# Building an antibody against YaaA, one mutation at a time

An aspartate sits in a surface loop just after two lysines and a glycine, a spot of negative charge beside positive neighbours. It belongs to the S4 domain-containing protein YaaA from bacteria; S4 domains are small folds often found in RNA-binding proteins.

Target, YaaA: MKLKIHTDYITLGQLLKKGDLIQSGGEAKGYLNSVEVLVNGEKDQRRGRKIRPGDVVETNGVRIEVE

The starting binder was an antibody Fv, a heavy-chain and a light-chain variable domain, numbered here sequentially along each chain.

Starting design: VH: QVQLVQSGAEVKKPGASVKVSCKASGYTFTSHTMHWVRQAPGQGLEWIGKILPLFGRTHFNQKFEDRATLTVDRSTSTVYMELSSLRSEDTAVYYCAKTQVGNLLYWGQGTTVTVSS VL: DIQMTQSPSSLSASVGDRVTITCRTSGNIYGDLAWYQQKPGKAPKLLIYNADSLADAVPSRFSGSGSGTDYTLTISSLQPEDFATYYCQHVDSSSRTFGGGTKVEIK

Predicted starting complex, target first:
Amino acid sequence: MKLKIHTDYITLGQLLKKGDLIQSGGEAKGYLNSVEVLVNGEKDQRRGRKIRPGDVVETNGVRIEVE
Amino acid sequence: QVQLVQSGAEVKKPGASVKVSCKASGYTFTSHTMHWVRQAPGQGLEWIGKILPLFGRTHFNQKFEDRATLTVDRSTSTVYMELSSLRSEDTAVYYCAKTQVGNLLYWGQGTTVTVSS
Amino acid sequence: DIQMTQSPSSLSASVGDRVTITCRTSGNIYGDLAWYQQKPGKAPKLLIYNADSLADAVPSRFSGSGSGTDYTLTISSLQPEDFATYYCQHVDSSSRTFGGGTKVEIK
Repeated sequence: MKLKIHTDYITLGQLLKKGDLIQSGGEAKGYLNSVEVLVNGEKDQRRGRKIRPGDVVETNGVRIEVE
Repeated sequence: QVQLVQSGAEVKKPGASVKVSCKASGYTFTSHTMHWVRQAPGQGLEWIGKILPLFGRTHFNQKFEDRATLTVDRSTSTVYMELSSLRSEDTAVYYCAKTQVGNLLYWGQGTTVTVSS
Repeated sequence: DIQMTQSPSSLSASVGDRVTITCRTSGNIYGDLAWYQQKPGKAPKLLIYNADSLADAVPSRFSGSGSGTDYTLTISSLQPEDFATYYCQHVDSSSRTFGGGTKVEIK
């Protein structure tokens, strides 16, 4: 199942919220401080990391393909 | 492999409370939000609220904020939904549902709650 | 909160018919819409996510379309097993509003 975005990008924090991995933007910092995130196979813990169509985010046993 | 198994049917009087359980298996319990949805007889689906087990944080439909409580037991991978001050209009089937990439893909079998005097 | 207006509330159709169900929203939801099928006595089943993406194991006669405030579920050739009630849902982190449902009866 893929996550569809309607803009050129969303931030990693916004992706976590849209993927229902956090309930609000305020939870993003806590998540990223305690849970590893891979963007296209490389660790990235920045809330503001830009995620674009074609990127793959892996975190907490979940794989999210963005389109 | 993902399974959501809910507790059995309940019969309650007006003014009482009900607590429905949803035991999850087949996935990492703390990584996915659990939602609760109800359906009164002959009526549509009504979203109650959600909980993320990782942090225990909840968010509710405003209609239910004063009466609904969601909790988790991480050791048993179980979510509980409690609805207090029951009325006859709370008679419904209550479902738990797990999100997959934001969508309610996996559903429990439902728990019938009957509120009658 | 976004209001979801689903139409028709019910319909009756023959096997083989093309069936169209609509969901109109009170504001732009940017394609964050799901469609569910529910048969009597069963939990809902996800059919369509992201407005137009078919969920796994859902027959290809089901399709979704739409944008902005107007969304459509189409069954291209109605089958006897498609007797059910269909719901749209706004999929948002803070709001999970369902439409009122469309009951499909097969003659």

The aspartate is Asp20. In the starting model, heavy-chain Thr33, His35 and Lys50 and light-chain Arg96 all contacted it. Around it lay Gln23 and Glu27, an apolar patch including Met1 and Leu3, and the basic residues Lys4, Lys17 and Lys18.

All structures and binding outcomes here are model predictions, so experiments might show something different. Each candidate was compared with the incumbent, the best design so far.

## 1. Heavy chain: asparagine in place of Arg57

Arg57, in CDR-H2, made a salt bridge with the target's Glu27 and a backbone hydrogen bond to Gln23. For the asparagine variant, we'd expect binding to be stronger than the starting design's, so it became the incumbent. Asn57 hydrogen-bonded to Glu27 and packed against Gln23, while heavy-chain Lys50 gained a hydrogen bond to Gln23. A shorter, neutral side chain probably suited this polar pair better than a long charged one.

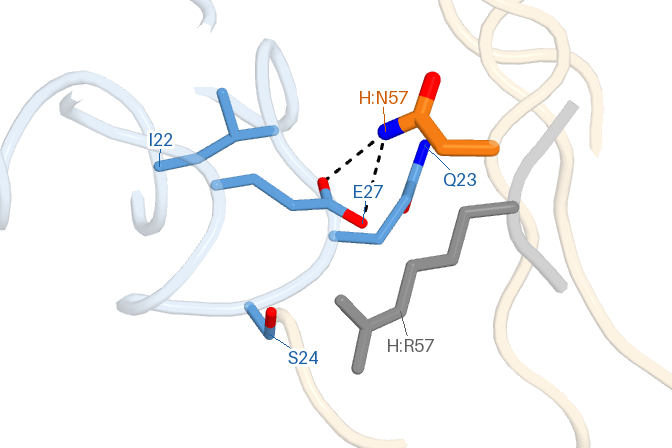
Heavy-chain asparagine (orange) in place of Arg57 (gray), near target residues Gln23 and Glu27 (blue). The close-ups each come from a single predicted structure, whose polar contacts are dashed; the text goes by what most predictions agree on, which may be fewer bonds.

## 2. Heavy chain: asparagine in place of Thr33; light chain: asparagine in place of Ser93

Thr33, in CDR-H1, hydrogen-bonded to the backbone of Asp20. Ser93, in CDR-L3, packed on Lys17. Binding was modelled for the pair together, and the result was a gain over the incumbent; both mutations were carried forward. Asn33 kept the backbone contact and added hydrogen bonds to the side chains of Asp20 and Gln23. Asn93 added hydrogen bonds to the backbone of Ile22 and Gln23. Both changes probably helped by offering more polar contacts, but the pair was not separated, so neither can take the credit.

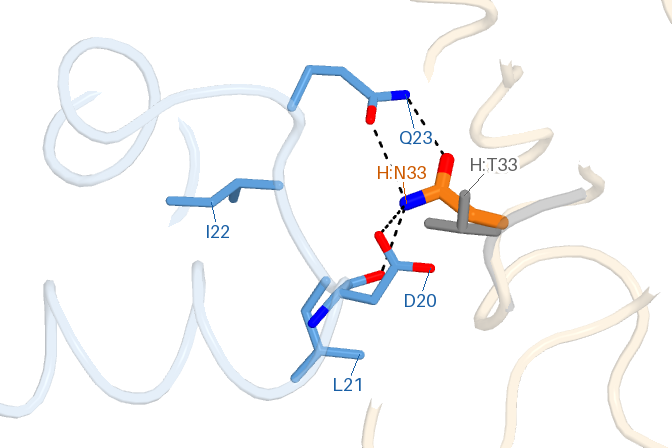
Heavy-chain asparagine in place of Thr33, near target residues Asp20 and Gln23.

## 3. Heavy chain: tyrosine in place of Phe55; light chain: glutamate in place of Asp52

Phe55, in CDR-H2, packed against the target's Tyr31, Ser34 and Val35. Asp52, in CDR-L2, formed a salt bridge with Lys4. What followed for predicted binding was impairment, and the incumbent stayed. Tyr55 now packed on Glu27 instead of its three former partners, while Glu52 kept its salt bridge. Elsewhere, light-chain Arg96 lost its salt bridge with Asp20. Tyrosine's added polar group may have suited the apolar part of the patch poorly, though this pair alone could not show which mutation did the harm.

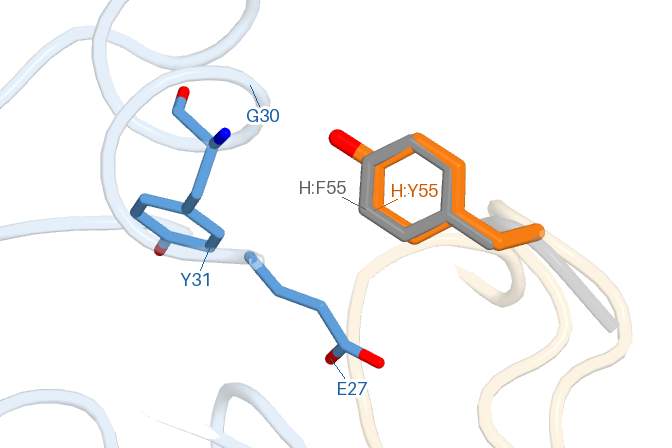
Heavy-chain tyrosine in place of Phe55, near target residues Glu27 and Tyr31, with the old binder laid onto the new pose.

## 4. Light chain: glutamate in place of Asp52

This candidate tested one half of the previous pair alone. Asp52 again started from its salt bridge with Lys4. With glutamate there, predicted binding came out weaker than for the incumbent, which was kept. The salt bridge survived, but heavy-chain His32 gave up its packing on Val62 for hydrogen bonds to Asn60. The longer acid may have disturbed the fit, but the contacts don't settle it. Glutamate was thus unfavorable by itself, leaving the effect of Tyr55 unresolved.

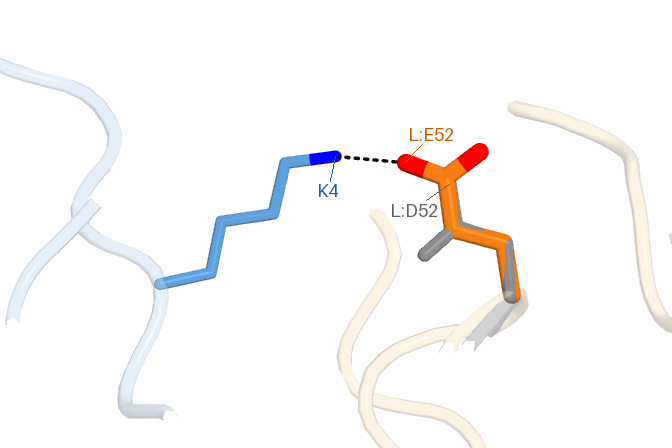
Light-chain glutamate in place of Asp52, near target residue Lys4, with the old binder laid onto the new pose.

## 5. Heavy chain: histidine in place of Asn33

Asn33 hydrogen-bonded to Asp20, through both its backbone and its side chain, and to Gln23. Predicted binding after the histidine mutation was worse than that of the incumbent, so Asn33 remained. His33 still hydrogen-bonded to Asp20 but only packed against Gln23, and nearby Phe55 lost its contact with Ser34. The bulkier ring probably could not serve both polar neighbours as the compact amide had.

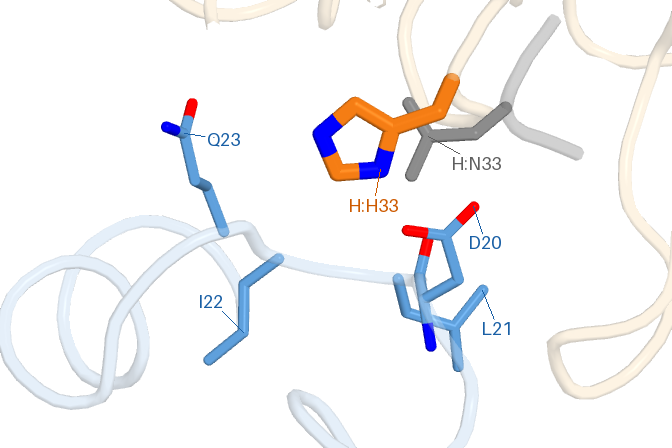
Heavy-chain histidine in place of Asn33, near target residues Asp20, Ile22 and Gln23.

## 6. Heavy chain: glutamine in place of Asn33

Glutamine carries the same amide as asparagine on a side chain one carbon longer, and it was placed where Asn33 had been bonding to Asp20 and Gln23. In its presence, predicted binding to the target appeared sharply diminished, and the incumbent stood. The model could not settle on a trustworthy placement for this complex, so there are no new contacts to interpret. The extra length may have been too much for the space, since the chemical group itself was unchanged.

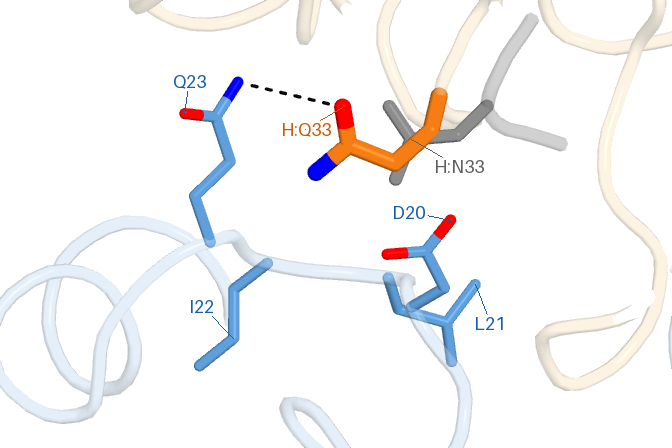
Heavy-chain glutamine in place of Asn33, near target residues Asp20 and Gln23.

## 7. Heavy chain: arginine in place of Asn57

This mutation put the starting residue back into the improved background. Asn57 was bonded to both Gln23 and Glu27. For the arginine variant, we'd expect binding to be far weaker than the incumbent's, so Asn57 stayed. Arg57 regained the salt bridge with Glu27 but lost its contacts with Gln23. The gain in charge pairing apparently did not make up for the loss of the smaller polar side chain.

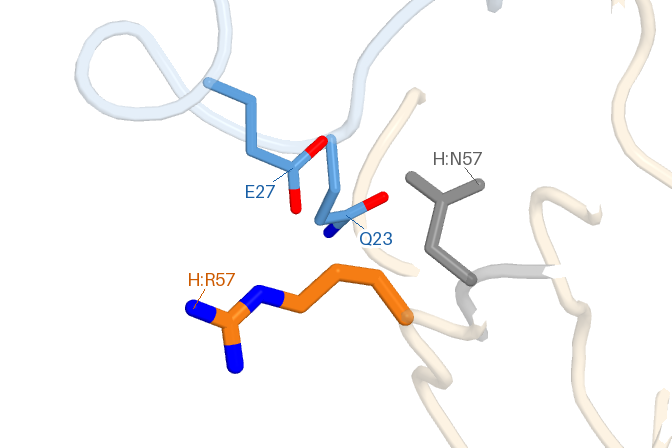
Heavy-chain arginine in place of Asn57, near target residues Gln23 and Glu27.

## 8. Heavy chain: serine in place of Lys50

Lys50, in CDR-H2, formed a salt bridge with Asp20 and packed on Gln23. Binding was modelled for the serine variant, and the result was a large loss relative to the incumbent, which was retained. Ser50 hydrogen-bonded to Gln23 but no longer reached Asp20. Serine is short and neutral, so the likeliest cause is the missing positive charge opposite the aspartate.

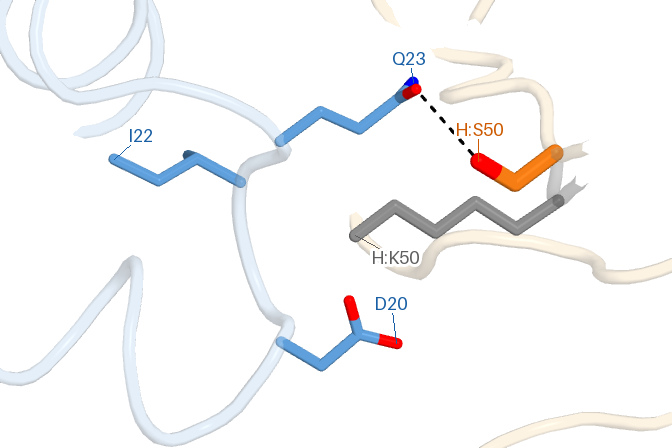
Heavy-chain serine in place of Lys50, near target residues Asp20 and Gln23.

## 9. Heavy chain: isoleucine in place of Phe55

Phe55 was still packed against Tyr31, Ser34 and Val35. What followed from isoleucine, in the prediction, was impairment, and Phe55 was kept. Ile55 had no lasting contact with the target, although heavy-chain Thr30 gained a backbone hydrogen bond to Asn60. Isoleucine is also greasy, so hydrophobicity alone was apparently not enough; the broad aromatic ring probably mattered.

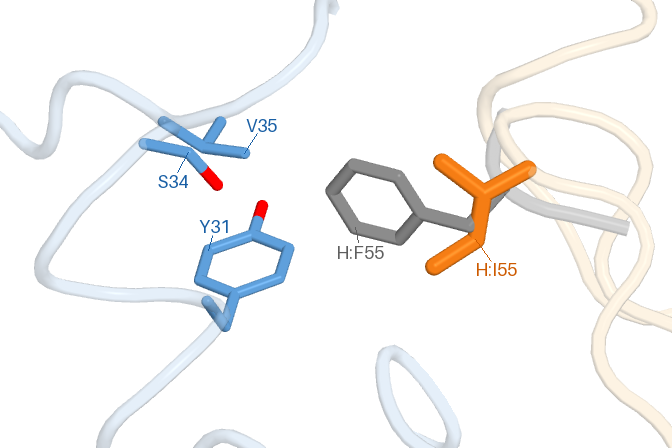
Heavy-chain isoleucine in place of Phe55, near target residues Tyr31, Ser34 and Val35.

## 10. Heavy chain: valine in place of Gly102

Gly102, in CDR-H3, only grazed Lys18, Gly19 and Asp20. With valine, predicted binding came out stronger than for the incumbent, and the mutation was carried forward. Val102 packed on Leu3 and Gly19. The model also lost heavy-chain Thr99's contacts with Asp20 and the salt bridge between light-chain Asp52 and Lys4. A small apolar side chain where there had been none probably gave the loop a better grip on Leu3.

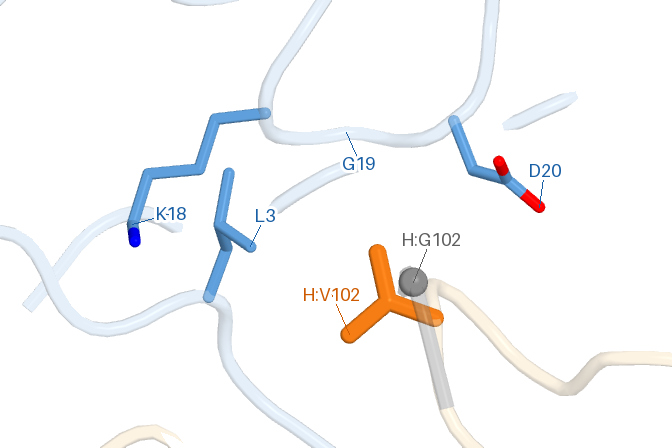
Heavy-chain valine in place of Gly102, near target residues Leu3 and Gly19.

## 11. Light chain: asparagine in place of Asp32

Asp32, in CDR-L1, formed a salt bridge with Lys18 and a hydrogen bond to His6. Predicted binding after the mutation was much worse than that of the incumbent, so Asp32 stayed. Asn32 made only glancing contact with both residues. The two side chains are nearly the same size, which points to the lost negative charge as the likely reason.

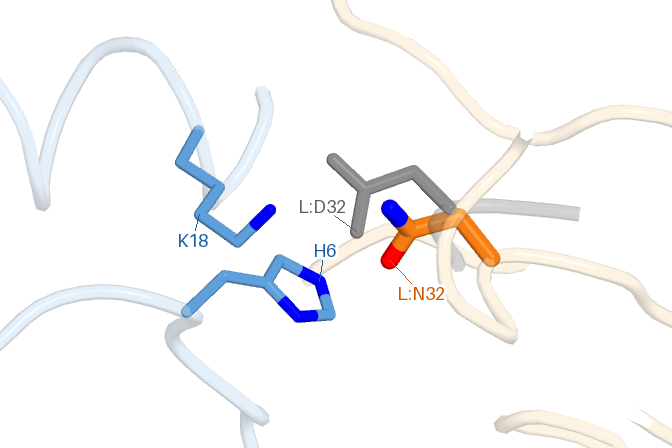
Light-chain asparagine in place of Asp32, near target residues His6 and Lys18.

## 12. Heavy chain: alanine in place of Leu105

Leu105, in CDR-H3, packed on Met1. In the presence of alanine, predicted binding to the target appeared essentially unaffected, and the incumbent was left as it was. Ala105 made no steady contact, and light-chain Leu46 also let go of Met1. Other binder residues still covered that methionine, which may be why trimming this one cost so little.

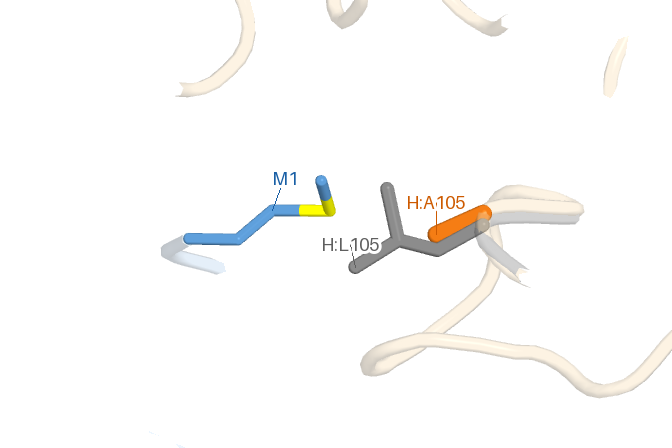
Heavy-chain alanine in place of Leu105, near target residue Met1.

## 13. Heavy chain: arginine in place of Asn57, now alongside Val102

The same exchange was repeated in the newer background, where Asn57 touched both Gln23 and Glu27. For this arginine variant, we'd expect binding to be much weaker than the incumbent's, and Asn57 was kept. The salt bridge with Glu27 formed again and the contacts with Gln23 disappeared again. Heavy-chain Val101 also lost its packing on Leu3. As before, arginine's charge seemed a poor trade for asparagine's compact polarity.

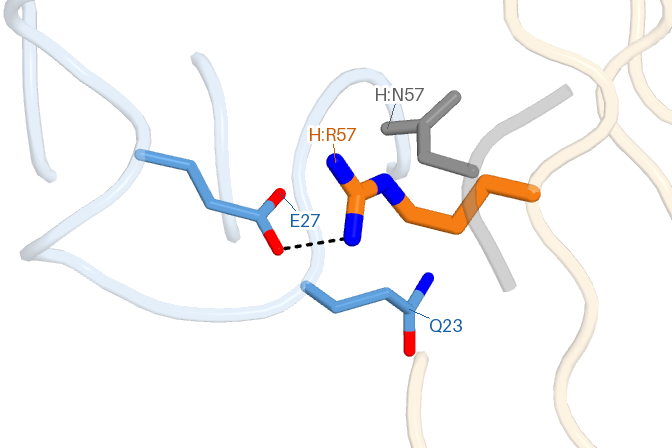
Heavy-chain arginine in place of Asn57 in the Val102 background, near target residues Gln23 and Glu27.

## 14. Light chain: glutamine in place of Tyr30

Tyr30, in CDR-L1, packed on His6 and made a backbone hydrogen bond to it. Binding was modelled for the glutamine variant, and the result was parity with the incumbent, which was not replaced. Gln30 preserved both contacts. Since the hydrogen bond came from the backbone, it probably depended little on the side chain, and the aromatic ring seemed dispensable.

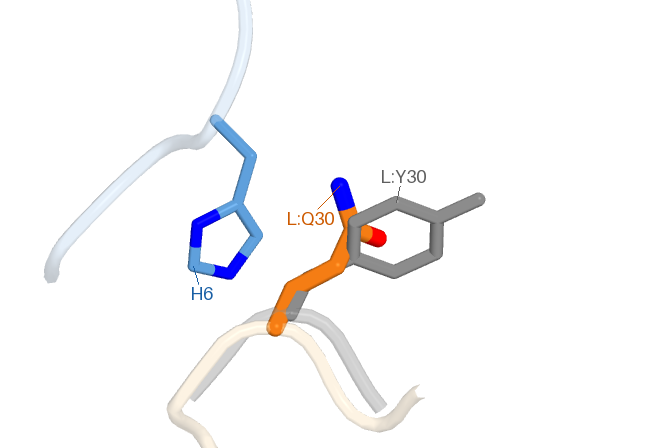
Light-chain glutamine in place of Tyr30, near target residue His6.

## 15. Heavy chain: arginine in place of Asn57; light chain: proline in place of Val91

Asn57 held its usual contacts with Gln23 and Glu27, whereas Val91, in CDR-L3, had no steady contact with the target. What followed for predicted binding was severe impairment, and neither mutation was kept. Arg57 retained its backbone hydrogen bond to Gln23 but only packed on Glu27, without a salt bridge. Pro91 remained out of contact. Arginine alone had already brought a large predicted loss in this background, so proline's share cannot be read.

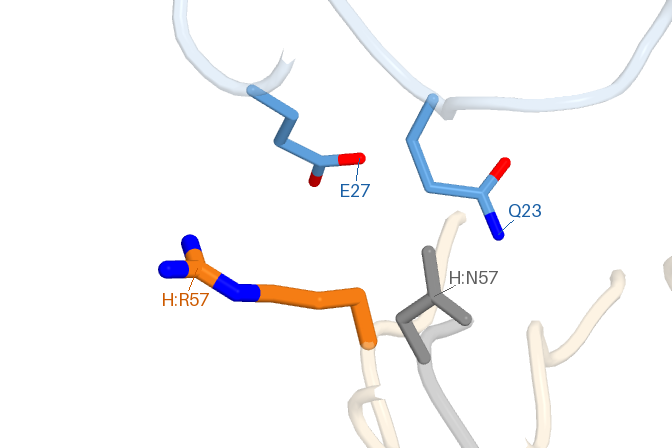
Heavy-chain arginine in place of Asn57, from the pair with light-chain proline in place of Val91, near target residues Gln23 and Glu27.

## 16. Heavy chain: glycine in place of Leu54

Leu54, in CDR-H2, packed on Asn60. With glycine, predicted binding came out far weaker than for the incumbent, so Leu54 stayed. The model gave no dependable placement, leaving no new contacts to describe. Glycine removes the whole side chain and makes a loop more flexible, and either effect could have contributed.

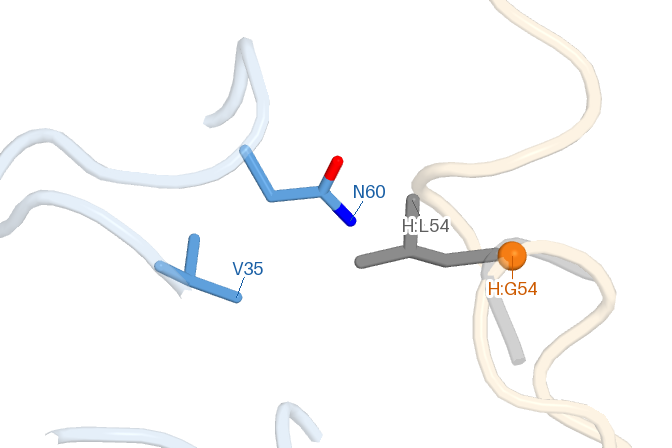
Heavy-chain glycine in place of Leu54, near target residues Val35 and Asn60, with the variant laid onto the earlier design's pose.

## 17. Heavy chain: arginine in place of His35

His35, in CDR-H1, hydrogen-bonded to Asp20. Predicted binding after the arginine mutation was worse than that of the incumbent, and His35 was retained. Arg35 did form a salt bridge with Asp20, but light-chain Arg96 lost its own. The new charge probably competed for the same aspartate instead of adding to the hold on it.

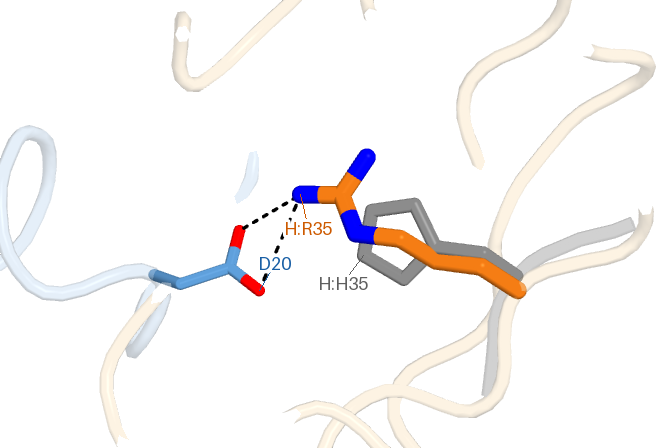
Heavy-chain arginine in place of His35, near target residue Asp20.

## 18. Heavy chain: threonine in place of Ile51

Ile51, in CDR-H2, made only light contact with Gln23. In the presence of threonine, predicted binding appeared unchanged, and the incumbent stayed. Thr51 touched Gln23 just as lightly. His35 lost its hydrogen bond to Asp20 while light-chain Asn93 gained one, a swap that may have balanced out.

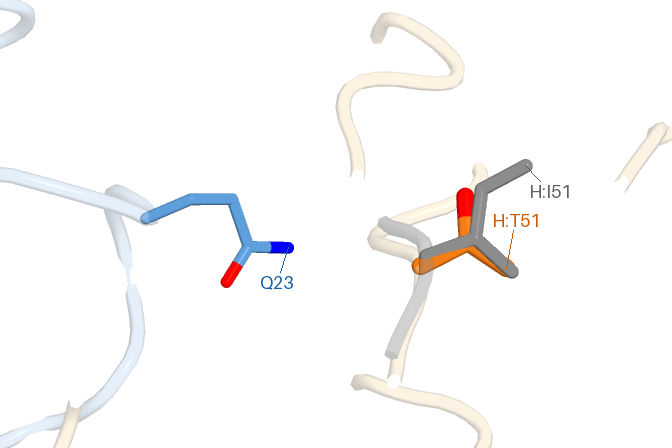
Heavy-chain threonine in place of Ile51, near target residue Gln23.

## The design that came out best

The overall best was the candidate from trial 10. It carried heavy-chain Asn33, Asn57 and Val102 and light-chain Asn93, and its predicted binding was far stronger than the starting design's.

Final design: VH: QVQLVQSGAEVKKPGASVKVSCKASGYTFTSHNMHWVRQAPGQGLEWIGKILPLFGNTHFNQKFEDRATLTVDRSTSTVYMELSSLRSEDTAVYYCAKTQVVNLLYWGQGTTVTVSS VL: DIQMTQSPSSLSASVGDRVTITCRTSGNIYGDLAWYQQKPGKAPKLLIYNADSLADAVPSRFSGSGSGTDYTLTISSLQPEDFATYYCQHVDNSSRTFGGGTKVEIK

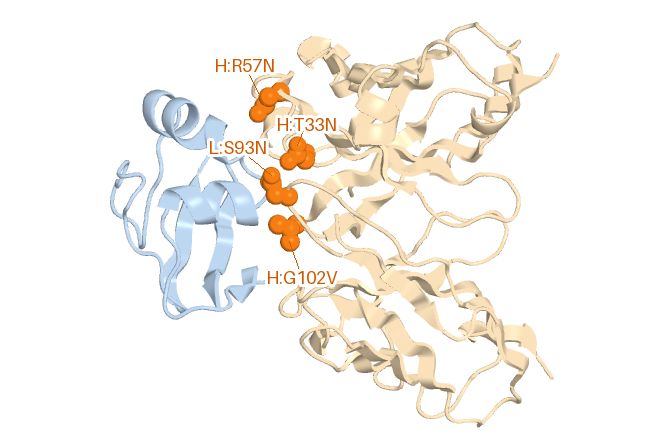
The whole final complex, with the target in pale blue, the binder in pale orange and the side chains that differ from the start as orange spheres.

## What this target wants from a binder

The predictions favor surrounding Asp20 with a measured mix of charge and polarity. Heavy-chain position 50 needs a positive charge, as lysine provides, and light-chain Arg96 supplies another. Position 35 did better with histidine than with a further arginine. Position 33 favors compact asparagine over histidine or glutamine; its advantage over threonine is less certain, because that change arrived together with light-chain Asn93.

Beside Gln23 and Glu27, heavy-chain position 57 calls for a short, neutral, polar side chain. Arginine was predicted to be worse every time it was tried, even when it paired with Glu27. On the light chain, position 32 needs a negative charge for Lys18, and position 52 favors aspartate over glutamate, for reasons the contacts leave unclear.

The apolar contacts need shape as well as grease. Position 55 favors phenylalanine over isoleucine, with tyrosine unresolved; position 54 needs more than glycine; and position 102 gains from a small apolar side chain against Leu3. Heavy-chain positions 51 and 105 and light-chain position 30 tolerated the changes tried, which leaves them as places to adjust other properties. What to avoid is removing the charges that face Asp20 and Lys18, crowding position 33, or assuming that a new salt bridge must improve binding.